Biochemist: Which surface does the nanobody cover on this RNA-binding protein from Eubacteriales?

The target sequence is: MASVQPYEIVLSLAGHDKGNLFCVIGAEGDFLLLADGKERKLDAPKRKRMKHVRGVGTSAHPAIARLQRGEPVTDRALRQALAAFRVSDPDRRRQSSCRKKI

The starting nanobody is: QVQLQESGGGLVQAGGSLRLSCAASGTISGFIGMGWYRQAPGKQREWVAGINYKGSPYYADFVKGRFTISRDNAKNTVFLQMNSLKPEDTAVYYCNRTVGFSPDSGGPWGKGTQVTVSS

In silico complex, binder last:
Amino acid sequence: MASVQPYEIVLSLAGHDKGNLFCVIGAEGDFLLLADGKERKLDAPKRKRMKHVRGVGTSAHPAIARLQRGEPVTDRALRQALAAFRVSDPDRRRQSSCRKKI
Amino acid sequence: QVQLQESGGGLVQAGGSLRLSCAASGTISGFIGMGWYRQAPGKQREWVAGINYKGSPYYADFVKGRFTISRDNAKNTVFLQMNSLKPEDTAVYYCNRTVGFSPDSGGPWGKGTQVTVSS
């Protein structure tokens, strides 16, 4: 059984899409079905080996909640969810100019 | 590829009941939820109900309380029990996966099953 959570956000670790974020929308053996609503739309996901991605979290965005409930989700909504996730990523929070300095 | 076949529609008087069935042939990913949609003449196709991969049901506001979606994993079949039917429920009903489309998409749709509710 794959250890990835349904609709988890993953980072591509290899290939021409290295560094891109995707939502996991399926699993087939050692492969994941990945979509970002842009280059890989929900109806034509990318098939990628599980070892070539890293889980980077779950999203609380309404579009992801709709996926989990079985409600319809558009590619646009998925793009919005990934954009929001990218901004909310703890590693990408801005703290430069807001840090107190002497 | 998944082939979808809806059945169980028909003509029924207001207040009556129908049970729709959706048989899927082919492989559906373990994460993929299934749903029911409907389209009345001249209107856009709209989501009615969904059931996620864990078997938890969800409903559009207009049908909550009157319809029940269920899933038989062993037979790869999804059902919609429709009670207390109203004339405004008249439509062609479709099943599909919940991933990868809006109700308006040209994506893979079956022929649907006609539900007609007479007053």

Structural biologist: It covers the target's Pro6 and Tyr7, the strand from Val24 to Ala27, Leu42, and a helix end and loop from Leu67 to Pro72. Numbering is sequential along each chain. Every structure and outcome here is computed, with nothing measured in the lab. Each variant is compared with the reference, the best binder so far.

Biochemist: Quick check on p.Gly50Arg/p.Tyr58Glu/p.Phe101Asp/p.Ser102Gly: predicted gain, loss or wash?

Structural biologist: Loss, and no reliable pose emerges. In CDR2, Gly50 grazes target Arg69 and Gly70, while Tyr58 rests on that arginine. A long side chain at 50 may not fit, though any of the substitutions could contribute.

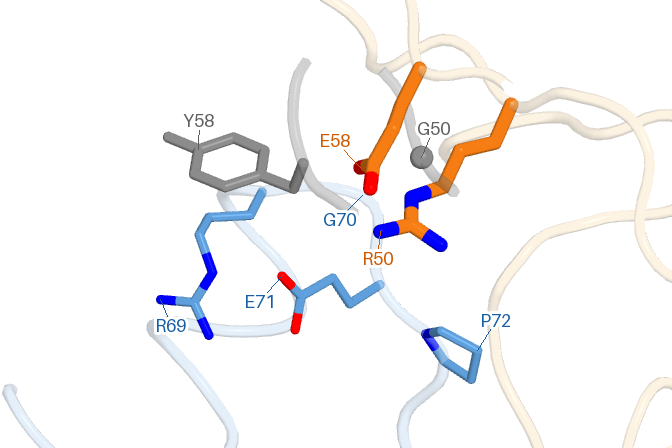
Binder p.Gly50Arg/p.Tyr58Glu near target Arg69 to Pro72, with old side chains gray, new ones orange and target residues blue. In every panel, a dashed line is a polar contact in that particular model; the text counts only contacts that most of the models share.

Biochemist: Is p.Gly30Arg predicted to bind better, worse or the same?

Structural biologist: About the same, so the reference stays. Neither residue at this CDR1 position makes steady contact, although neighboring Ser29 gains packing against target Ala27.

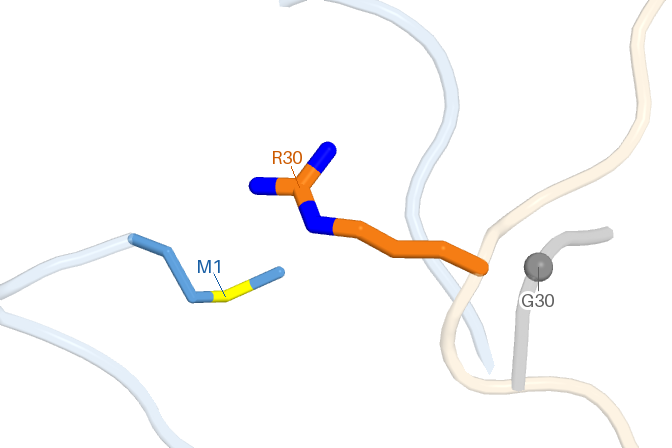
Binder p.Gly30Arg with target Met1.

Biochemist: Does p.Gly33Lys/p.Gly50Phe/p.Tyr53Pro/p.Gly100Glu enhance predicted affinity?

Structural biologist: No, it diminishes it, and the pose becomes uncertain. Glycines that skim the target become bulky, and the Tyr53 ring that lies on target Pro6 is removed. Crowding is plausible, but no single cause stands out.

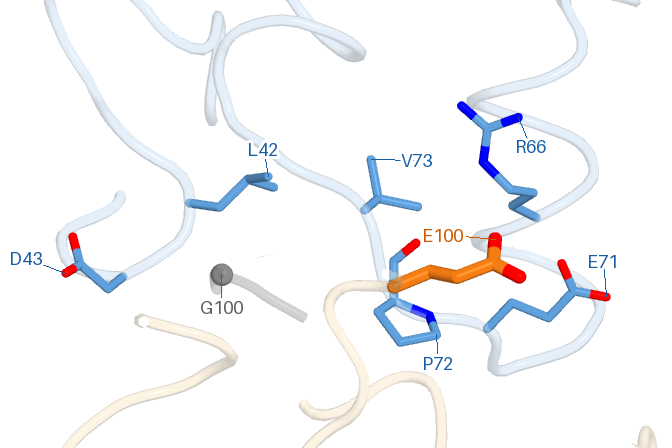
Binder p.Gly100Glu laid onto the reference pose, near target Leu42, Asp43 and Val73.

Biochemist: And p.Thr98Asn/p.Gly100Val: good or bad for modelled binding?

Structural biologist: Bad, with no dependable pose. In CDR3, Thr98 packs against target Gly70, and Gly100 brushes target Leu42, Asp43 and Val73. Branched valine might restrict a loop that needs glycine's flexibility.

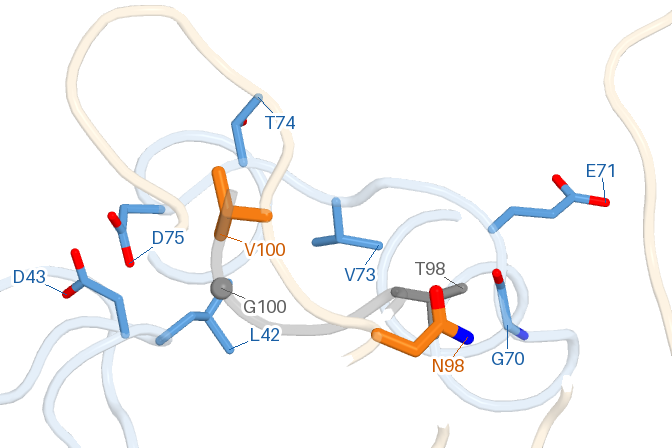
Binder p.Thr98Asn/p.Gly100Val near target Leu42, Asp43, Gly70 and Val73.

Biochemist: Pick the word for the predicted binding of p.Phe31Trp/p.Ile32Leu/p.Gly33Ala/p.Val99Gly: stronger or weaker?

Structural biologist: Stronger, making this the reference. The pose shifts, and Leu32 takes over much of Phe31's patch, target Pro6 and Val24 to Gly26, adding a backbone hydrogen bond to target Ile25. Trp31 lies against target Ile25, Leu33 and Pro45, while Ala33 makes only light contact. Position 99 trades hydrophobic packing for backbone bonds to target Gly70 and Glu71, perhaps because glycine lets the chains approach. The credit belongs to the set.

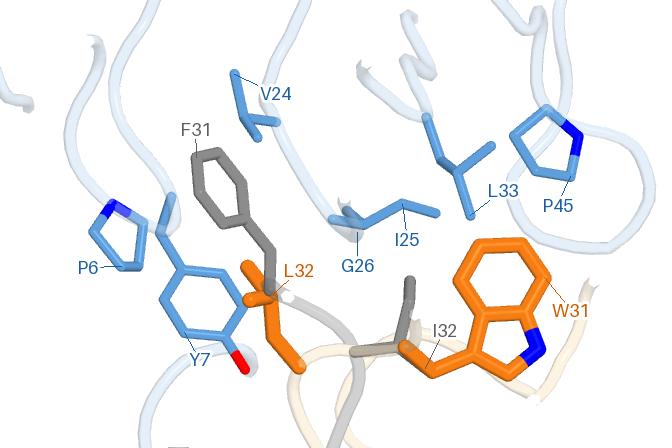
Binder p.Phe31Trp/p.Ile32Leu near target Pro6, Ile25, Leu33 and Pro45, with the old binder laid onto the new pose.

Biochemist: Is p.Gly30Arg/p.Tyr58Val a predicted gain, loss or wash?

Structural biologist: A gain, and both carry forward. The pose shifts again. Val58 packs on target Gly70 and Glu71, where tyrosine leaned on Arg69, and Trp31 moves to target Gln5 and Pro6. Arg30 only grazes target Ala27, losing glycine's backbone bond. That suggests valine matters more, but it is not tested alone.

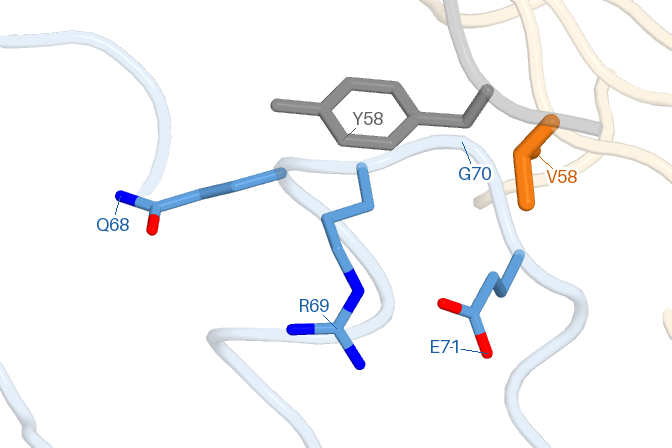
Binder p.Tyr58Val beside target Gln68 to Glu71.

Biochemist: How does p.Asn52Pro/p.Ser102Leu/p.Ser105Gly compare in the prediction?

Structural biologist: Worse. Pro52 packs on target Arg69, which asparagine only brushed, but Tyr53 comes off target Pro6 and Tyr7, and Phe101 off target Asp43. Proline may bend CDR2 unfavorably. Positions 102 and 105 make little contact before or after.

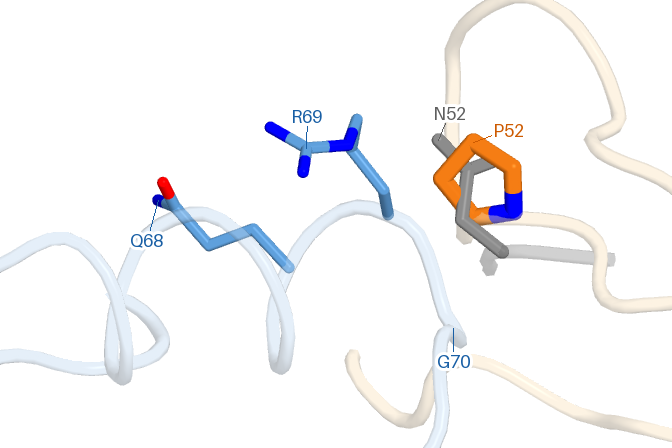
Binder p.Asn52Pro beside target Gln68 to Gly70.

Biochemist: Does p.Ser29Val/p.Thr98Gly/p.Gly99Pro raise the computed affinity?

Structural biologist: No, it is comparable, so the reference stands. Ser29 and Thr98 give up hydrogen bonds to the target backbone at Ala27 and Gly70. New packing may compensate, with Val29 on target Glu28 and Pro99 on target Leu67 and Gly70.

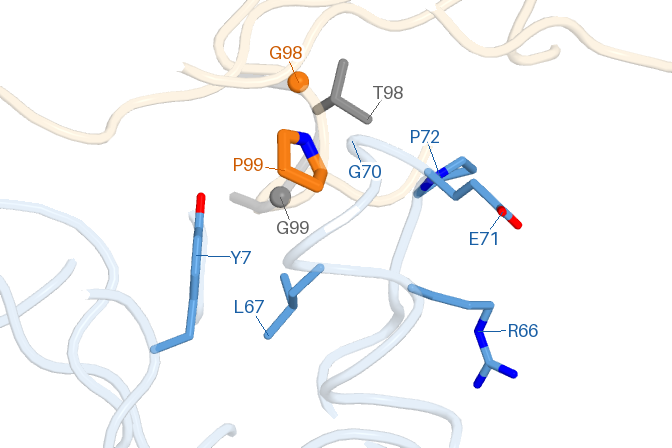
Binder p.Thr98Gly/p.Gly99Pro near target Leu67 and Gly70.

Biochemist: Is p.Ser29Pro good or bad for predicted binding?

Structural biologist: Good, and it becomes the reference. Serine's bond to target Ala27 gives way to packing on target Glu28 and Leu33, and binder Asn52 settles against target Arg69. The proline ring probably suits the nonpolar leucine and may steady CDR1.

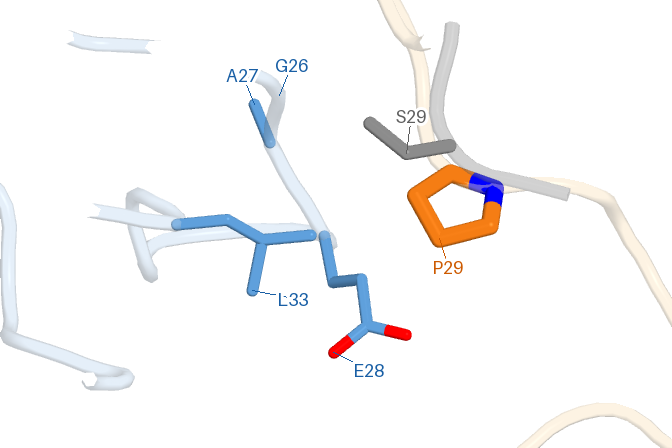
Binder p.Ser29Pro near target Ala27, Glu28 and Leu33.

Biochemist: Is p.Pro29Leu/p.Gly50Arg modelled as stronger or weaker?

Structural biologist: Much weaker, without a trustworthy pose. The proline on target Glu28 and Leu33 goes, and arginine again replaces the glycine beside target Gly70. Either could be costly.

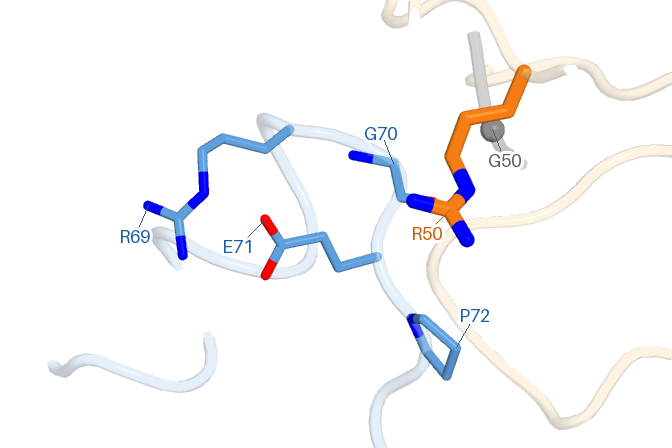
Binder p.Gly50Arg near target Arg69 to Pro72.

Biochemist: Predicted gain, loss or wash for p.Ala33Val/p.Tyr53Val/p.Thr98Asn/p.Phe101Val?

Structural biologist: Loss. Val33 packs more closely on target Tyr7 and Gly70, and Asn98 keeps threonine's hydrogen bond. But Val53 cannot match tyrosine's coverage of target Pro6 and Tyr7, and Val101 loses phenylalanine's contact with target Pro72. Removing those rings probably outweighs the new packing.

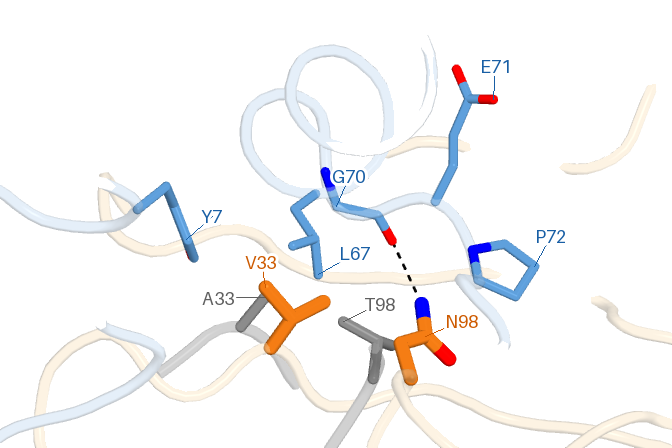
Binder p.Ala33Val/p.Thr98Asn near target Tyr7, Gly70 and Pro72.

Biochemist: Is p.Trp31Arg/p.Gly99Pro/p.Gly100Glu expected to bind better, worse or the same?

Structural biologist: Far worse, and no pose is convincing. Trp31 covers a largely nonpolar patch, including target Pro6, Val24 and Leu32, that likely suits arginine poorly. Pro99 was tolerated earlier, but Gly100 is another suspect.

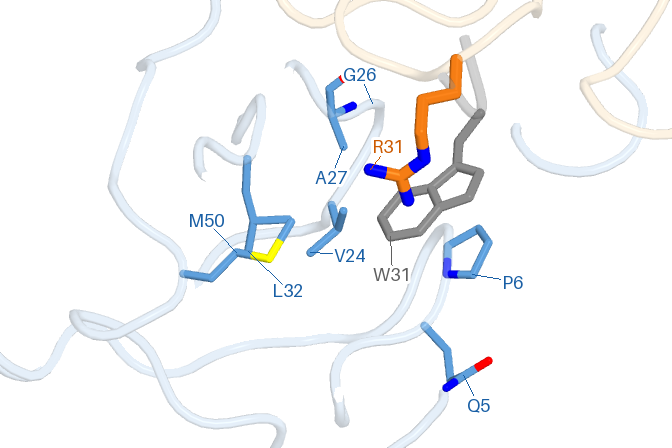
Binder p.Trp31Arg laid onto the reference pose, near target Pro6, Val24 and Leu32.

Biochemist: Does p.Arg30Tyr/p.Val58Met enhance predicted affinity?

Structural biologist: No, it falls sharply, and the pose is unresolved. In the current reference, Arg30 packs and backbone-bonds with target Ala27, and Val58 sits on target Gly70 and Glu71. The replacements may fit badly, but the contacts don't reveal which matters.

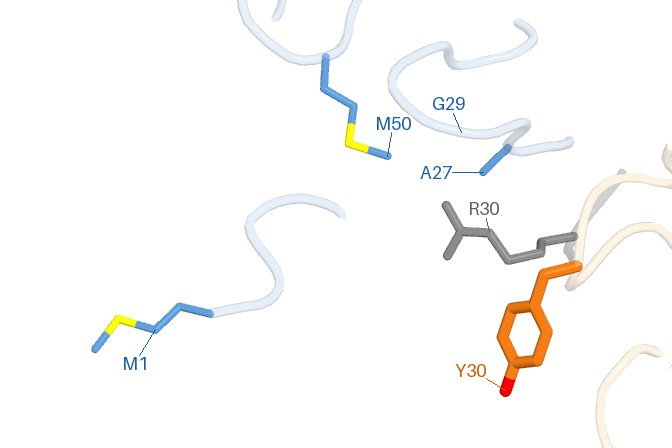
Binder p.Arg30Tyr near target Ala27 and Gly29.

Biochemist: What about p.Asn52Ser/p.Val58Thr/p.Thr98Gly: good or bad for computed binding?

Structural biologist: Good, so it is the new reference. Threonine keeps valine's shape and adds a hydroxyl, and Thr58 hydrogen-bonds to target Glu71 while packing on target Arg69. Ser52 and Gly98 surrender their predecessors' bonds to target Gln68 and Gly70. However, Trp47 and Gly99 gain bonds to that glycine, and Ala33 to target Tyr7. Smaller side chains may allow closer seating, though none is tested alone.

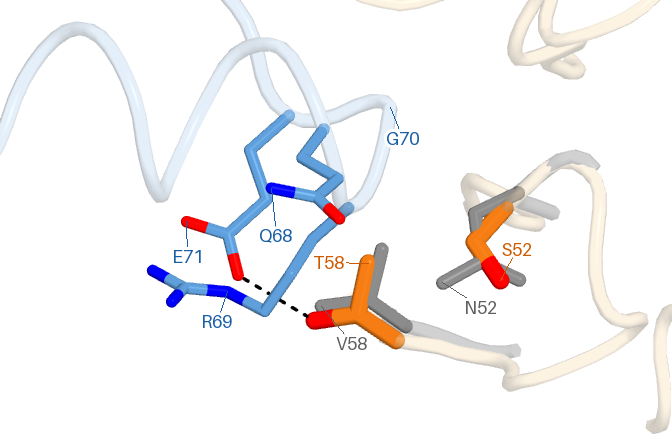
Binder p.Asn52Ser/p.Val58Thr beside target Gln68 to Glu71.

Biochemist: Stronger or weaker predicted binding with p.Ser102Ile?

Structural biologist: About equal, so it isn't kept. Neither side chain touches the target steadily, so the extra hydrophobic surface apparently goes unused.

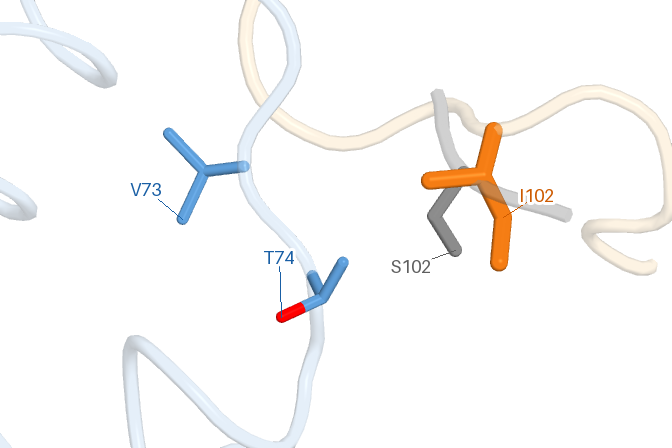
Binder p.Ser102Ile with target Val73 and Thr74.

Biochemist: Does p.Leu32Tyr/p.Ser52Tyr/p.Tyr53Met come out as a predicted gain, loss or wash?

Structural biologist: A large loss, with no credible pose. Binder Leu32 now only skims the target strand, and Ser52 the helix end, yet light contact need not mean room for tyrosine. The Tyr53 ring on target Pro6 and Tyr7 also goes.

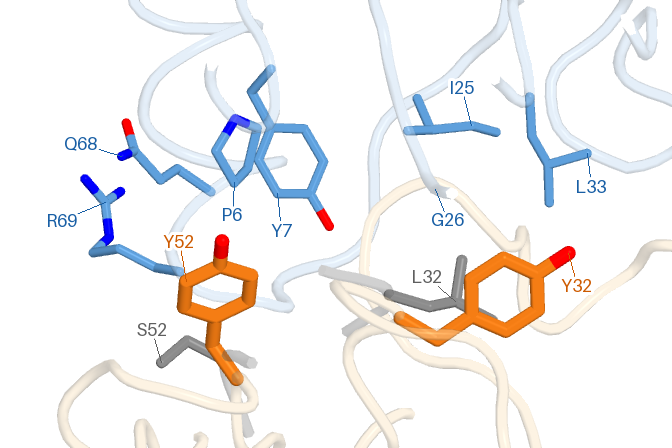
Binder p.Leu32Tyr/p.Ser52Tyr near target Tyr7, Ile25, Gln68 and Arg69.

Biochemist: Is p.Pro29Ala/p.Arg30Lys/p.Gly50Pro better, worse or the same in the prediction?

Structural biologist: Far worse. Ala29 loses proline's contact with target Leu33, and Lys30 holds target Ala27 but lacks arginine's bond to target Gly29. Pro50 packs on target Gly70 and Glu71, yet Trp47 loses its bond to that glycine and Thr58 leaves target Arg69. Filling this space may displace the neighbors.

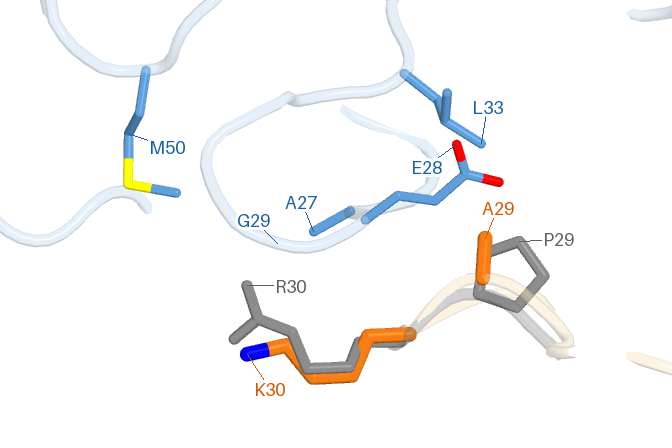
Binder p.Pro29Ala/p.Arg30Lys near target Ala27 to Gly29 and Leu33.

Biochemist: Which design is best overall?

Structural biologist: The reference that acquires p.Asn52Ser/p.Val58Thr/p.Thr98Gly. It has a confident modelled interface and is predicted to bind far better than the start.

Its sequence is: QVQLQESGGGLVQAGGSLRLSCAASGTIPRWLAMGWYRQAPGKQREWVAGISYKGSPTYADFVKGRFTISRDNAKNTVFLQMNSLKPEDTAVYYCNRGGGFSPDSGGPWGKGTQVTVSS

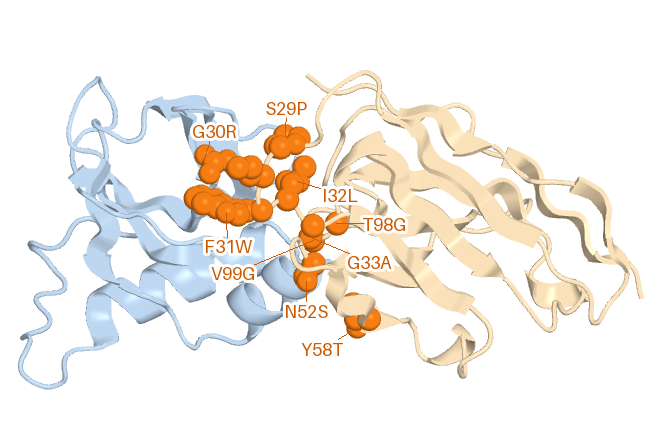
The whole final complex, with the target pale blue, the binder pale orange and side chains that differ from the start as orange spheres.

Biochemist: So what does this target want from a binder?

Structural biologist: The predictions favor nonpolar rings around the target's strands and small residues against its loop. In CDR1, that means Pro29 on target Glu28 and Leu33, Trp31 across target Pro6, Val24 and Leu32, and Arg30 bonding to the target backbone at Ala27 and Gly29. From CDR2, Tyr53 covers target Pro6 and Tyr7, while compact, polar Thr58 bonds to target Glu71.

Framework Trp47 and the backbone of Gly99 hold the target loop around Gly70, with small residues nearby at binder positions 52 and 98. Binder Arg97 and Gly106 hold the target's Leu42 and Asp43 region.

The predictions argue against replacing binder Gly50 or Gly100, or removing the rings at 31 and 53, and extra bulk at 102 brings nothing. Most of these preferences come from combined substitutions, and only Pro29 shows a predicted benefit on its own.